Changing a minibinder against an Actinomycetota cupin

The target is a cupin domain-containing protein from Actinomycetota.

Target sequence: MERWHLPSIEANGKREPRVLFSRPGCRAVLIDLNAGDELGAHRLHEHAVVEVVSGRLGLGVDGHDVECDAGTLLTFTPGETRSVRALEASRLLLLLAPWPGEGHFRDGEDADPKRMPANAAAPPLAP

Starting minibinder: QRRRRFAYFEFDEEGEEAFEFLDRIVDENDGNVDVEEMRRRFRERFGEEHELLLLLFLIYVLPQ

In silico complex, binder last:
Amino acid sequence: MERWHLPSIEANGKREPRVLFSRPGCRAVLIDLNAGDELGAHRLHEHAVVEVVSGRLGLGVDGHDVECDAGTLLTFTPGETRSVRALEASRLLLLLAPWPGEGHFRDGEDADPKRMPANAAAPPLAP
Amino acid sequence: QRRRRFAYFEFDEEGEEAFEFLDRIVDENDGNVDVEEMRRRFRERFGEEHELLLLLFLIYVLPQ
């Protein structure tokens, strides 16, 4: 068993995602955004689960945002267009499953598994 | 060798160019990328105004 306490993970100030884990089947990423930051519209081959850890986000598609604060859980299905707008400094958890989804990388069925993540950027808590 | 390592994105021409630039850096390093160096090269080429495109790339394309 591995565990993280998301609110206590130190901010790194670099607009760099912190990979908690990334394995065949599931990827978990912690993202810190400054007020006004926007991740533009995109879609993925995976289910996405987003939890707002802190702050306030506009989450949605096609210009229809749902404002979400700490404790909100959202999902996006494969192929659904989504965007993220930070209304204030915010932290969100992004979970992707399956990882990678079929077709995520364009190398076809011989996609090289050597690129599987080896290191978490934020290690789990000690047992 | 044409290796595309990202999900569908809806970008204008500049956004597609930015992702192609980043994908080339990953390919040049056989997937073992120094993120600080990638950020420096990206910022030099595209400026700070596009830095959130780099964040999207790091979330979804570069697994490290």

Nothing here is measured in a lab: the structures are predictions, and every outcome is a computed judgment of the modelled interface.

The first candidate makes two replacements in the binder, Y8W/L56Q. Loop residue Tyr8 rests against the target's His45, and Leu56, in the third helix, against its Leu39 and His42. The pair ranks about level with the starting design, which remains the reference, the best design so far. Trp8 spreads across the target's Arg43, Leu44, His45 and Gly79, while Gln56 trades His42 for a hydrogen bond to the Gly40 backbone. Gains and losses may cancel.

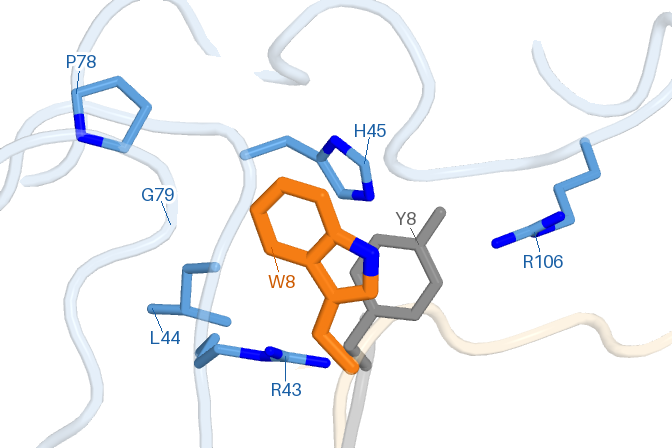
Y8W near Arg43, Leu44, His45 and Gly79, with the old side chain gray, the new one orange and target residues blue. Each close-up shows one of several predicted models, with close polar atoms joined by dashes; only those that persist from model to model count as bonds in the text.

A7V/Y8W pairs the same tryptophan with a replacement at Ala7, which has no steady target contact. Predicted binding is essentially unchanged. Val7 reaches the target's His104, but this time Trp8 only grazes the surface, suggesting that the loop has no single settled position.

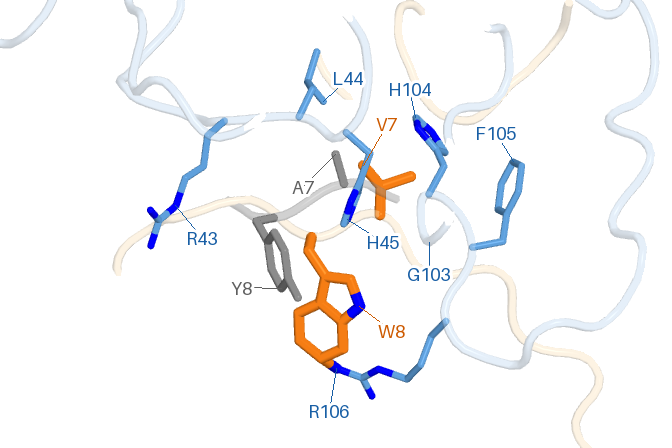
Y8W and A7V with the target's Arg43, His45 and His104.

In I59E/Q64I, the binder's third-helix Ile59 lies against the target's Pro17 and Ile31, and its terminal Gln64 brushes the target's Val19. This candidate scores far below the reference, and the binder can no longer be placed reliably. Forcing a charge into a hydrophobic patch is a likely cause, though Ile64 may contribute.

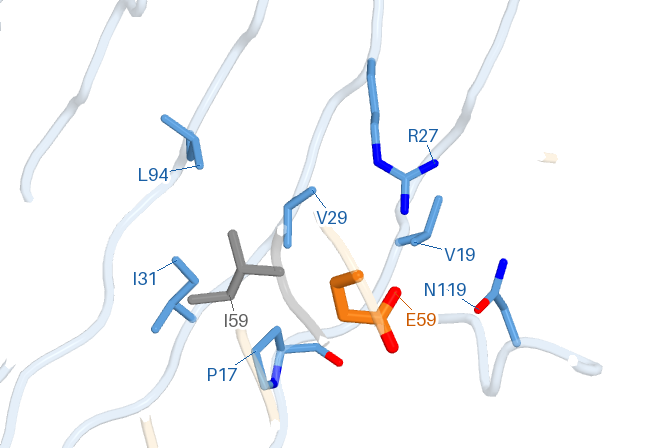
I59E among the target's Pro17, Val29, Ile31 and Leu94.

R5G/I59T changes Ile59 again, along with the binder's Arg5, which leans on the target's Phe105 near the like-charged Arg115. The computed effect is neutral. Thr59 keeps the contact with the target's Pro17 and a backbone hydrogen bond to Arg27, but loses Ile31, and Gly5 makes almost no contact. Threonine, uncharged and branched like isoleucine, seems an acceptable stand-in.

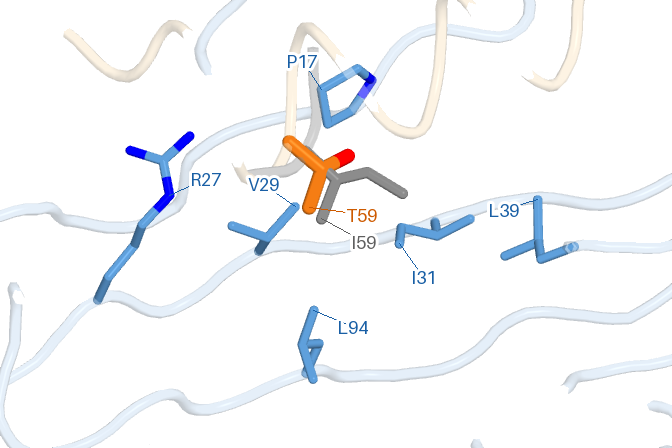
I59T with the target's Pro17, Arg27 and Ile31.

R3K/R5K swaps two binder loop arginines, Arg5 and Arg3, the latter salt-bridged to the target's Asp107. The ranking hardly moves. Lys3 finds no lasting partner and Lys5 lies against the target's Arg106, so the bridge appears dispensable.

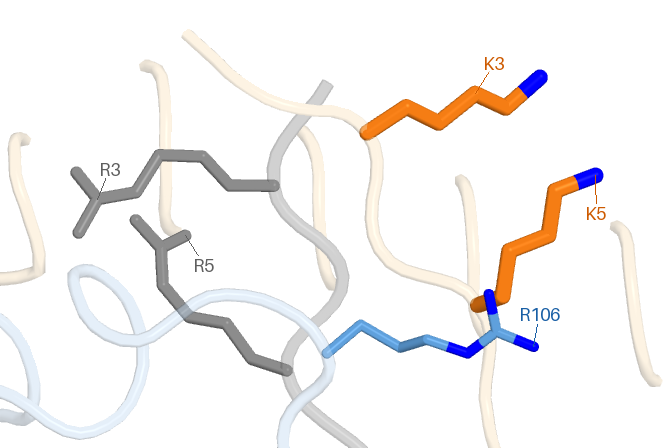
R5K and R3K near the target's Arg106, with the old binder laid onto the new pose.

F6H/D30Y alters the binder's Phe6, which has no regular partner, and Asp30, which just reaches the target's Arg115. It scores alongside the reference. His6 skims the target's His104 and Tyr30 makes no steady contact, so both probably matter little to this pose.

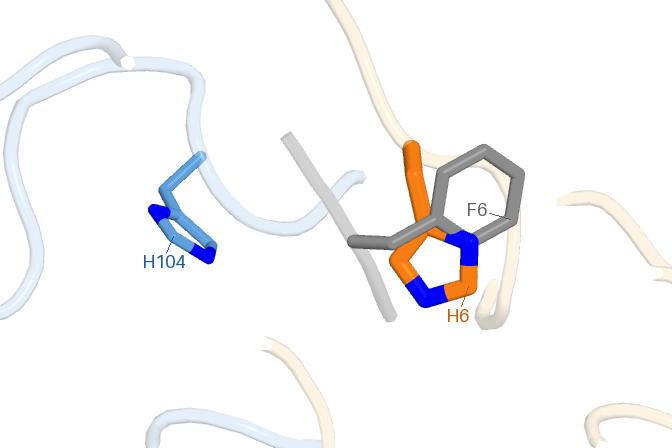
F6H beside the target's His104.

F6N/F9W revisits Phe6 and enlarges the binder's Phe9, a loop residue touching the target's His42. It is predicted to leave binding much as it is. Trp9 keeps that contact, and Asn6 contributes little. The binder's Arg3 leaves the target's Asp107 while its Arg4 pairs with the target's Glu109, perhaps an even exchange.

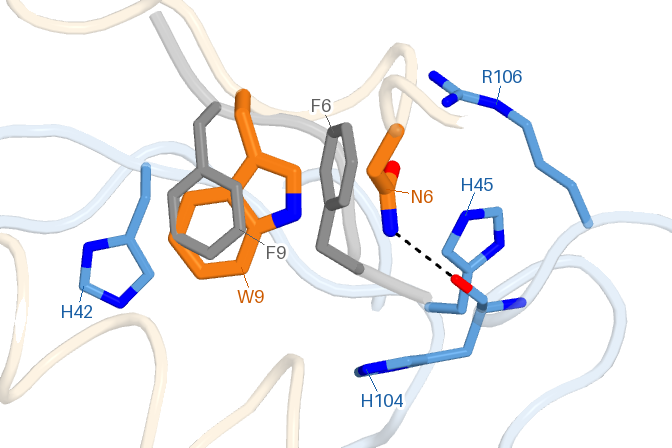
F9W and F6N with the target's His42 and His104.

F6W/L52I combines another Phe6 replacement with one at Leu52, where the third helix meets the target's Asp37, Glu38 and Leu39. The result is a tie with the reference. Ile52 retains Asp37 and Leu39, while Trp6 only brushes the target's His104 and Phe105. A similar hydrophobic side chain apparently serves at position 52.

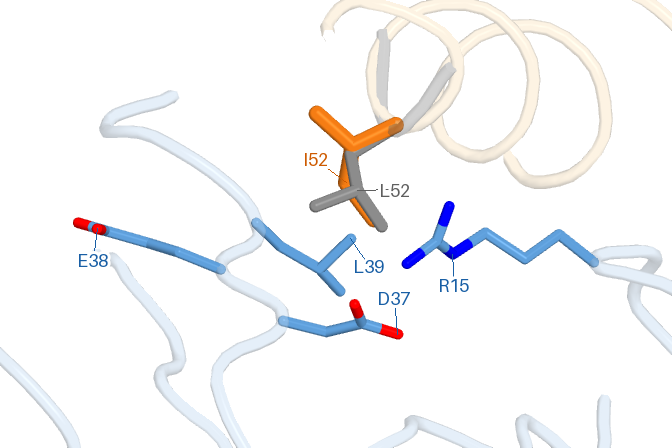
L52I with the target's Asp37, Glu38 and Leu39.

R5V/V35I takes Arg5, beside the target's Phe105, and second-helix Val35, beside its Glu16. Predicted binding is neither stronger nor weaker. Val5 still touches Phe105, and Ile35 meets the target's Ala118 instead. Removing the positive charge near the target's Arg115 brings no evident benefit.

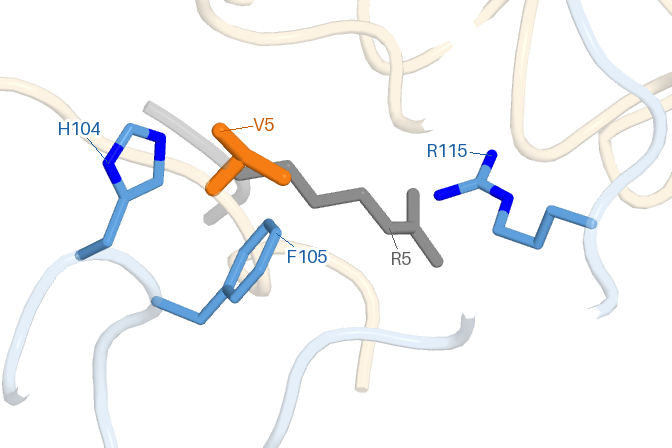
R5V with the target's His104, Phe105 and Arg115.

R4Y/F11D changes two binder loop residues: Arg4, in glancing contact with the target's Phe105 and Arg106, and Phe11, with no steady contact. The pair is predicted to strengthen binding and becomes the reference. Neither new side chain explains this directly, since Tyr4 only skims the target and Asp11 has no regular partner. The pose shifts, however, bringing the binder's Arg5, Leu62 and Pro63 against the target's Arg106, Val19 and Met116, respectively. The benefit may come from this repositioning.

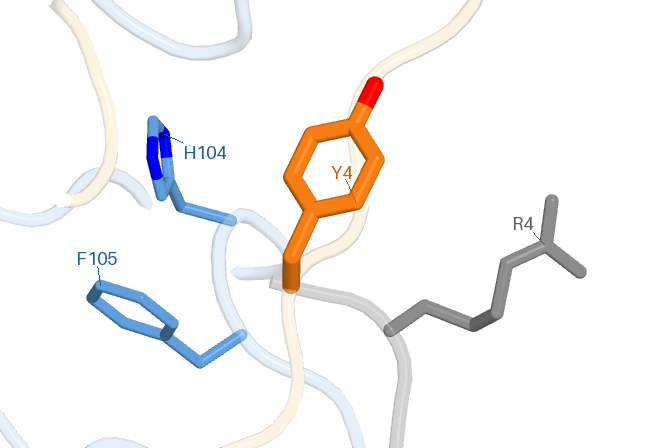
R4Y near the target's His104 and Phe105, with the old binder laid onto the new pose.

L52P/Y60F alters the third helix twice. Leu52 now touches the target's Asp37 and Glu38, while Tyr60 sits against its His42, Leu44 and Leu96 and hydrogen-bonds to His42. This candidate ranks worse and is dropped. Phe60 keeps the nonpolar contacts but lacks the hydroxyl for that bond, Pro52 makes little contact, and the pose moves. Proline also tends to disrupt helices, so either replacement could be responsible.

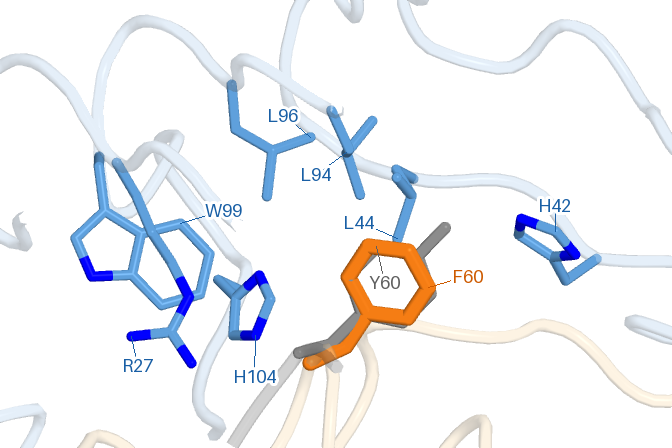
Y60F among the target's His42, Leu44, Leu94 and Leu96.

A7F/F9Y returns to the binder's opening loop, where Ala7 now grazes the target's His42 and Arg43 and Phe9 has no steady partner. The computed outcome is no real change. Tyr9 settles on the target's Gly40 and Ala41, but Phe7 stays marginal, and contacts lost elsewhere may offset the gain.

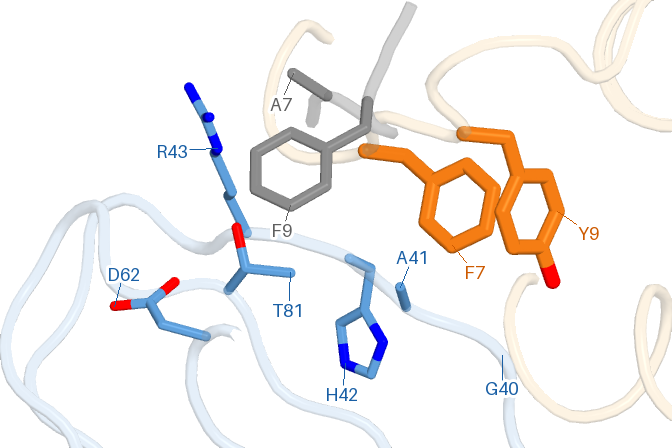
F9Y and A7F near the target's Gly40, Ala41, His42 and Arg43.

R39Q/L55H involves two binder helices. Arg39, in the second, forms a salt bridge with the target's Glu16 and a hydrogen bond to its Lys14 backbone. Leu55, in the third, nestles against the target's Glu16, Pro17 and Leu39. Predicted binding is far weaker, and no dependable pose emerges. Losing a charge pair while putting a polar ring in a hydrophobic spot plausibly undermines this region, though the two effects cannot be separated.

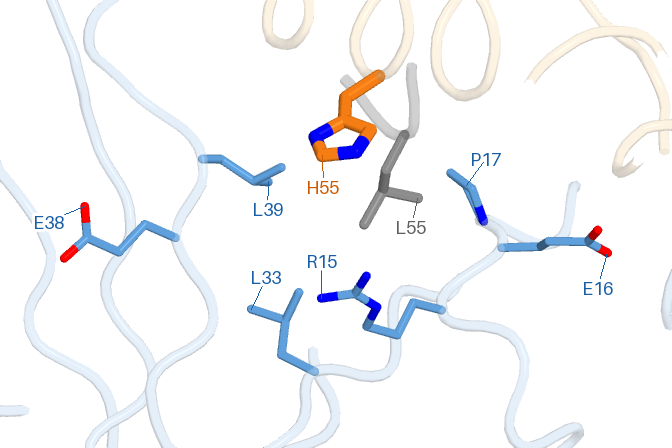
L55H with the target's Glu16, Pro17 and Leu39.

L52K/I59L replaces Leu52, by the target's Asp37 and Glu38, and Ile59, by its Pro17 and Ile31. The combination is computed to be unfavorable. Locally it looks attractive: Lys52 forms a salt bridge with Glu38, and Leu59 also reaches the target's Val29, Leu39 and Leu94. But the pose shifts, and the binder's Arg39 and Leu55 both lose the target's Glu16, which may outweigh the additions.

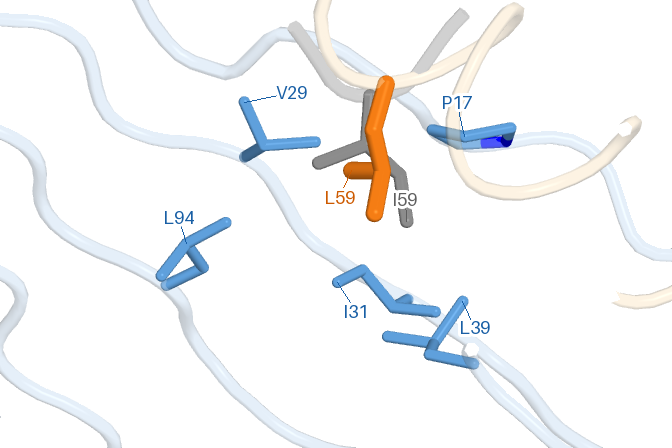
I59L among the target's Pro17, Val29, Ile31, Leu39 and Leu94.

Y4R/L55M restores arginine where Tyr4 skims the target's His104 and Phe105, and changes Leu55, on its Glu16, Pro17 and Leu39. It ranks level with the reference and is not kept. Arg4 makes a backbone hydrogen bond to the target's Glu109, while Met55 holds Pro17 and Leu39 and adds Arg15 and Leu33. A flexible hydrophobic side chain seems to fit here, and Tyr4 may not be essential.

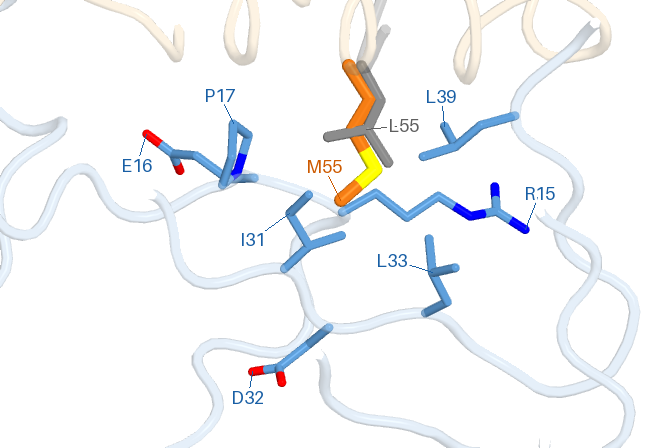
L55M with the target's Arg15, Pro17, Leu33 and Leu39.

E10D/E51D shortens two acidic binder side chains. In the current pose, loop residue Glu10 has no steady partner, and third-helix Glu51 only just reaches the target's Arg15. The candidate scores above the reference and takes its place. Asp10 forms a salt bridge with the target's Arg43 and Asp51 with Arg15, while the binder's Glu36 regains one with the target's Lys14. The shorter side chains may hold their charges in better positions, although neither is tested alone.

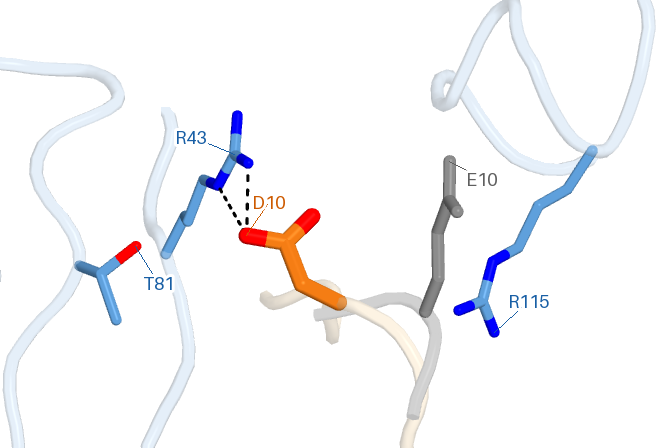
E10D near the target's Arg43, with the old binder laid onto the new pose.

Y8W/V26I changes Tyr8, now against the target's Arg43 and His45 with a backbone hydrogen bond to Arg43, and first-helix Val26, which has no steady contact. Predicted binding is stronger, and both replacements are carried forward. Trp8 keeps the bond and extends to the target's Leu44 and Gly79. Ile26 grazes the target's Pro113, the binder's Tyr4 gains contact with it, and the binder's Pro63 meets the target's Lys114 and Arg115. Since Y8W gave no gain in its earlier pairings, the benefit may depend on Ile26 or on the replacements already adopted.

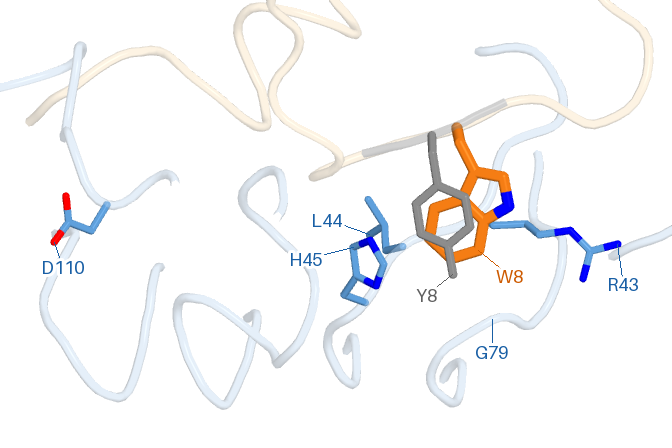
Y8W with the target's Arg43, Leu44, His45 and Gly79.

R5T/V61Q replaces Arg5, which by now has a salt bridge to the target's Asp107 and backbone hydrogen bonds with His45 and His104, and third-helix Val61, which brushes the target's Arg27. It is predicted to weaken binding greatly and is discarded. Thr5 keeps the His104 bond and adds one to Arg106 but loses the other links, while Gln61 remains peripheral. Earlier Arg5 replacements were tolerated, so either the arginine matters more in this pose or Gln61 does harm that its contacts do not reveal.

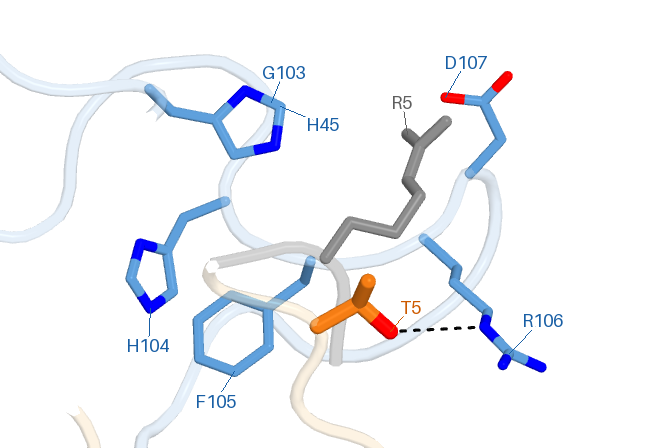
R5T with the target's His45, His104, Arg106 and Asp107.

The best design overall carries R4Y/Y8W/E10D/F11D/V26I/E51D. It ranks far better than the start, and its interface is predicted with confidence.

Final minibinder: QRRYRFAWFDDDEEGEEAFEFLDRIIDENDGNVDVEEMRRRFRERFGEEHDLLLLLFLIYVLPQ

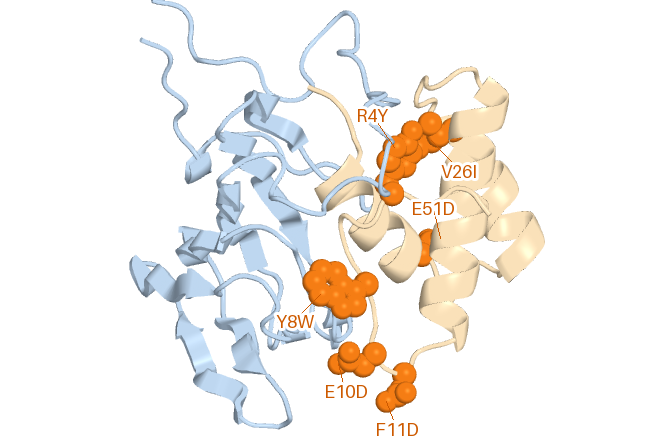
The final complex, with the target pale blue, the binder pale orange and side chains that differ from the start as orange spheres.

The predictions favor a largely hydrophobic third helix, with the binder's Leu55, Leu56, Leu58 and Ile59 covering the target's Pro17, Ile31 and Leu39, and Tyr60 offering both a ring and a hydrogen bond to the target's His42. Isoleucine at binder position 52, methionine at 55, glutamine at 56 and threonine at 59 appear tolerated.

Around that core, they favor complementary charges: the binder's Arg39, Glu36, Asp10 and Arg5 face the target's Glu16, Lys14, Arg43 and Asp107, respectively. Asp51 belongs to a favorable pair, though its bridge does not persist in the final model. The binder's opening loop accepts many side chains, and in the best design lays Trp8 across the target's Arg43 to His45.

The replacements to avoid, with the caveat that all are tested in pairs, are glutamate or leucine at binder position 59, histidine at 55, proline or lysine at 52, and loss of Arg39 or the Tyr60 hydroxyl. In the final pose, the predictions also favor keeping Arg5 and Val61.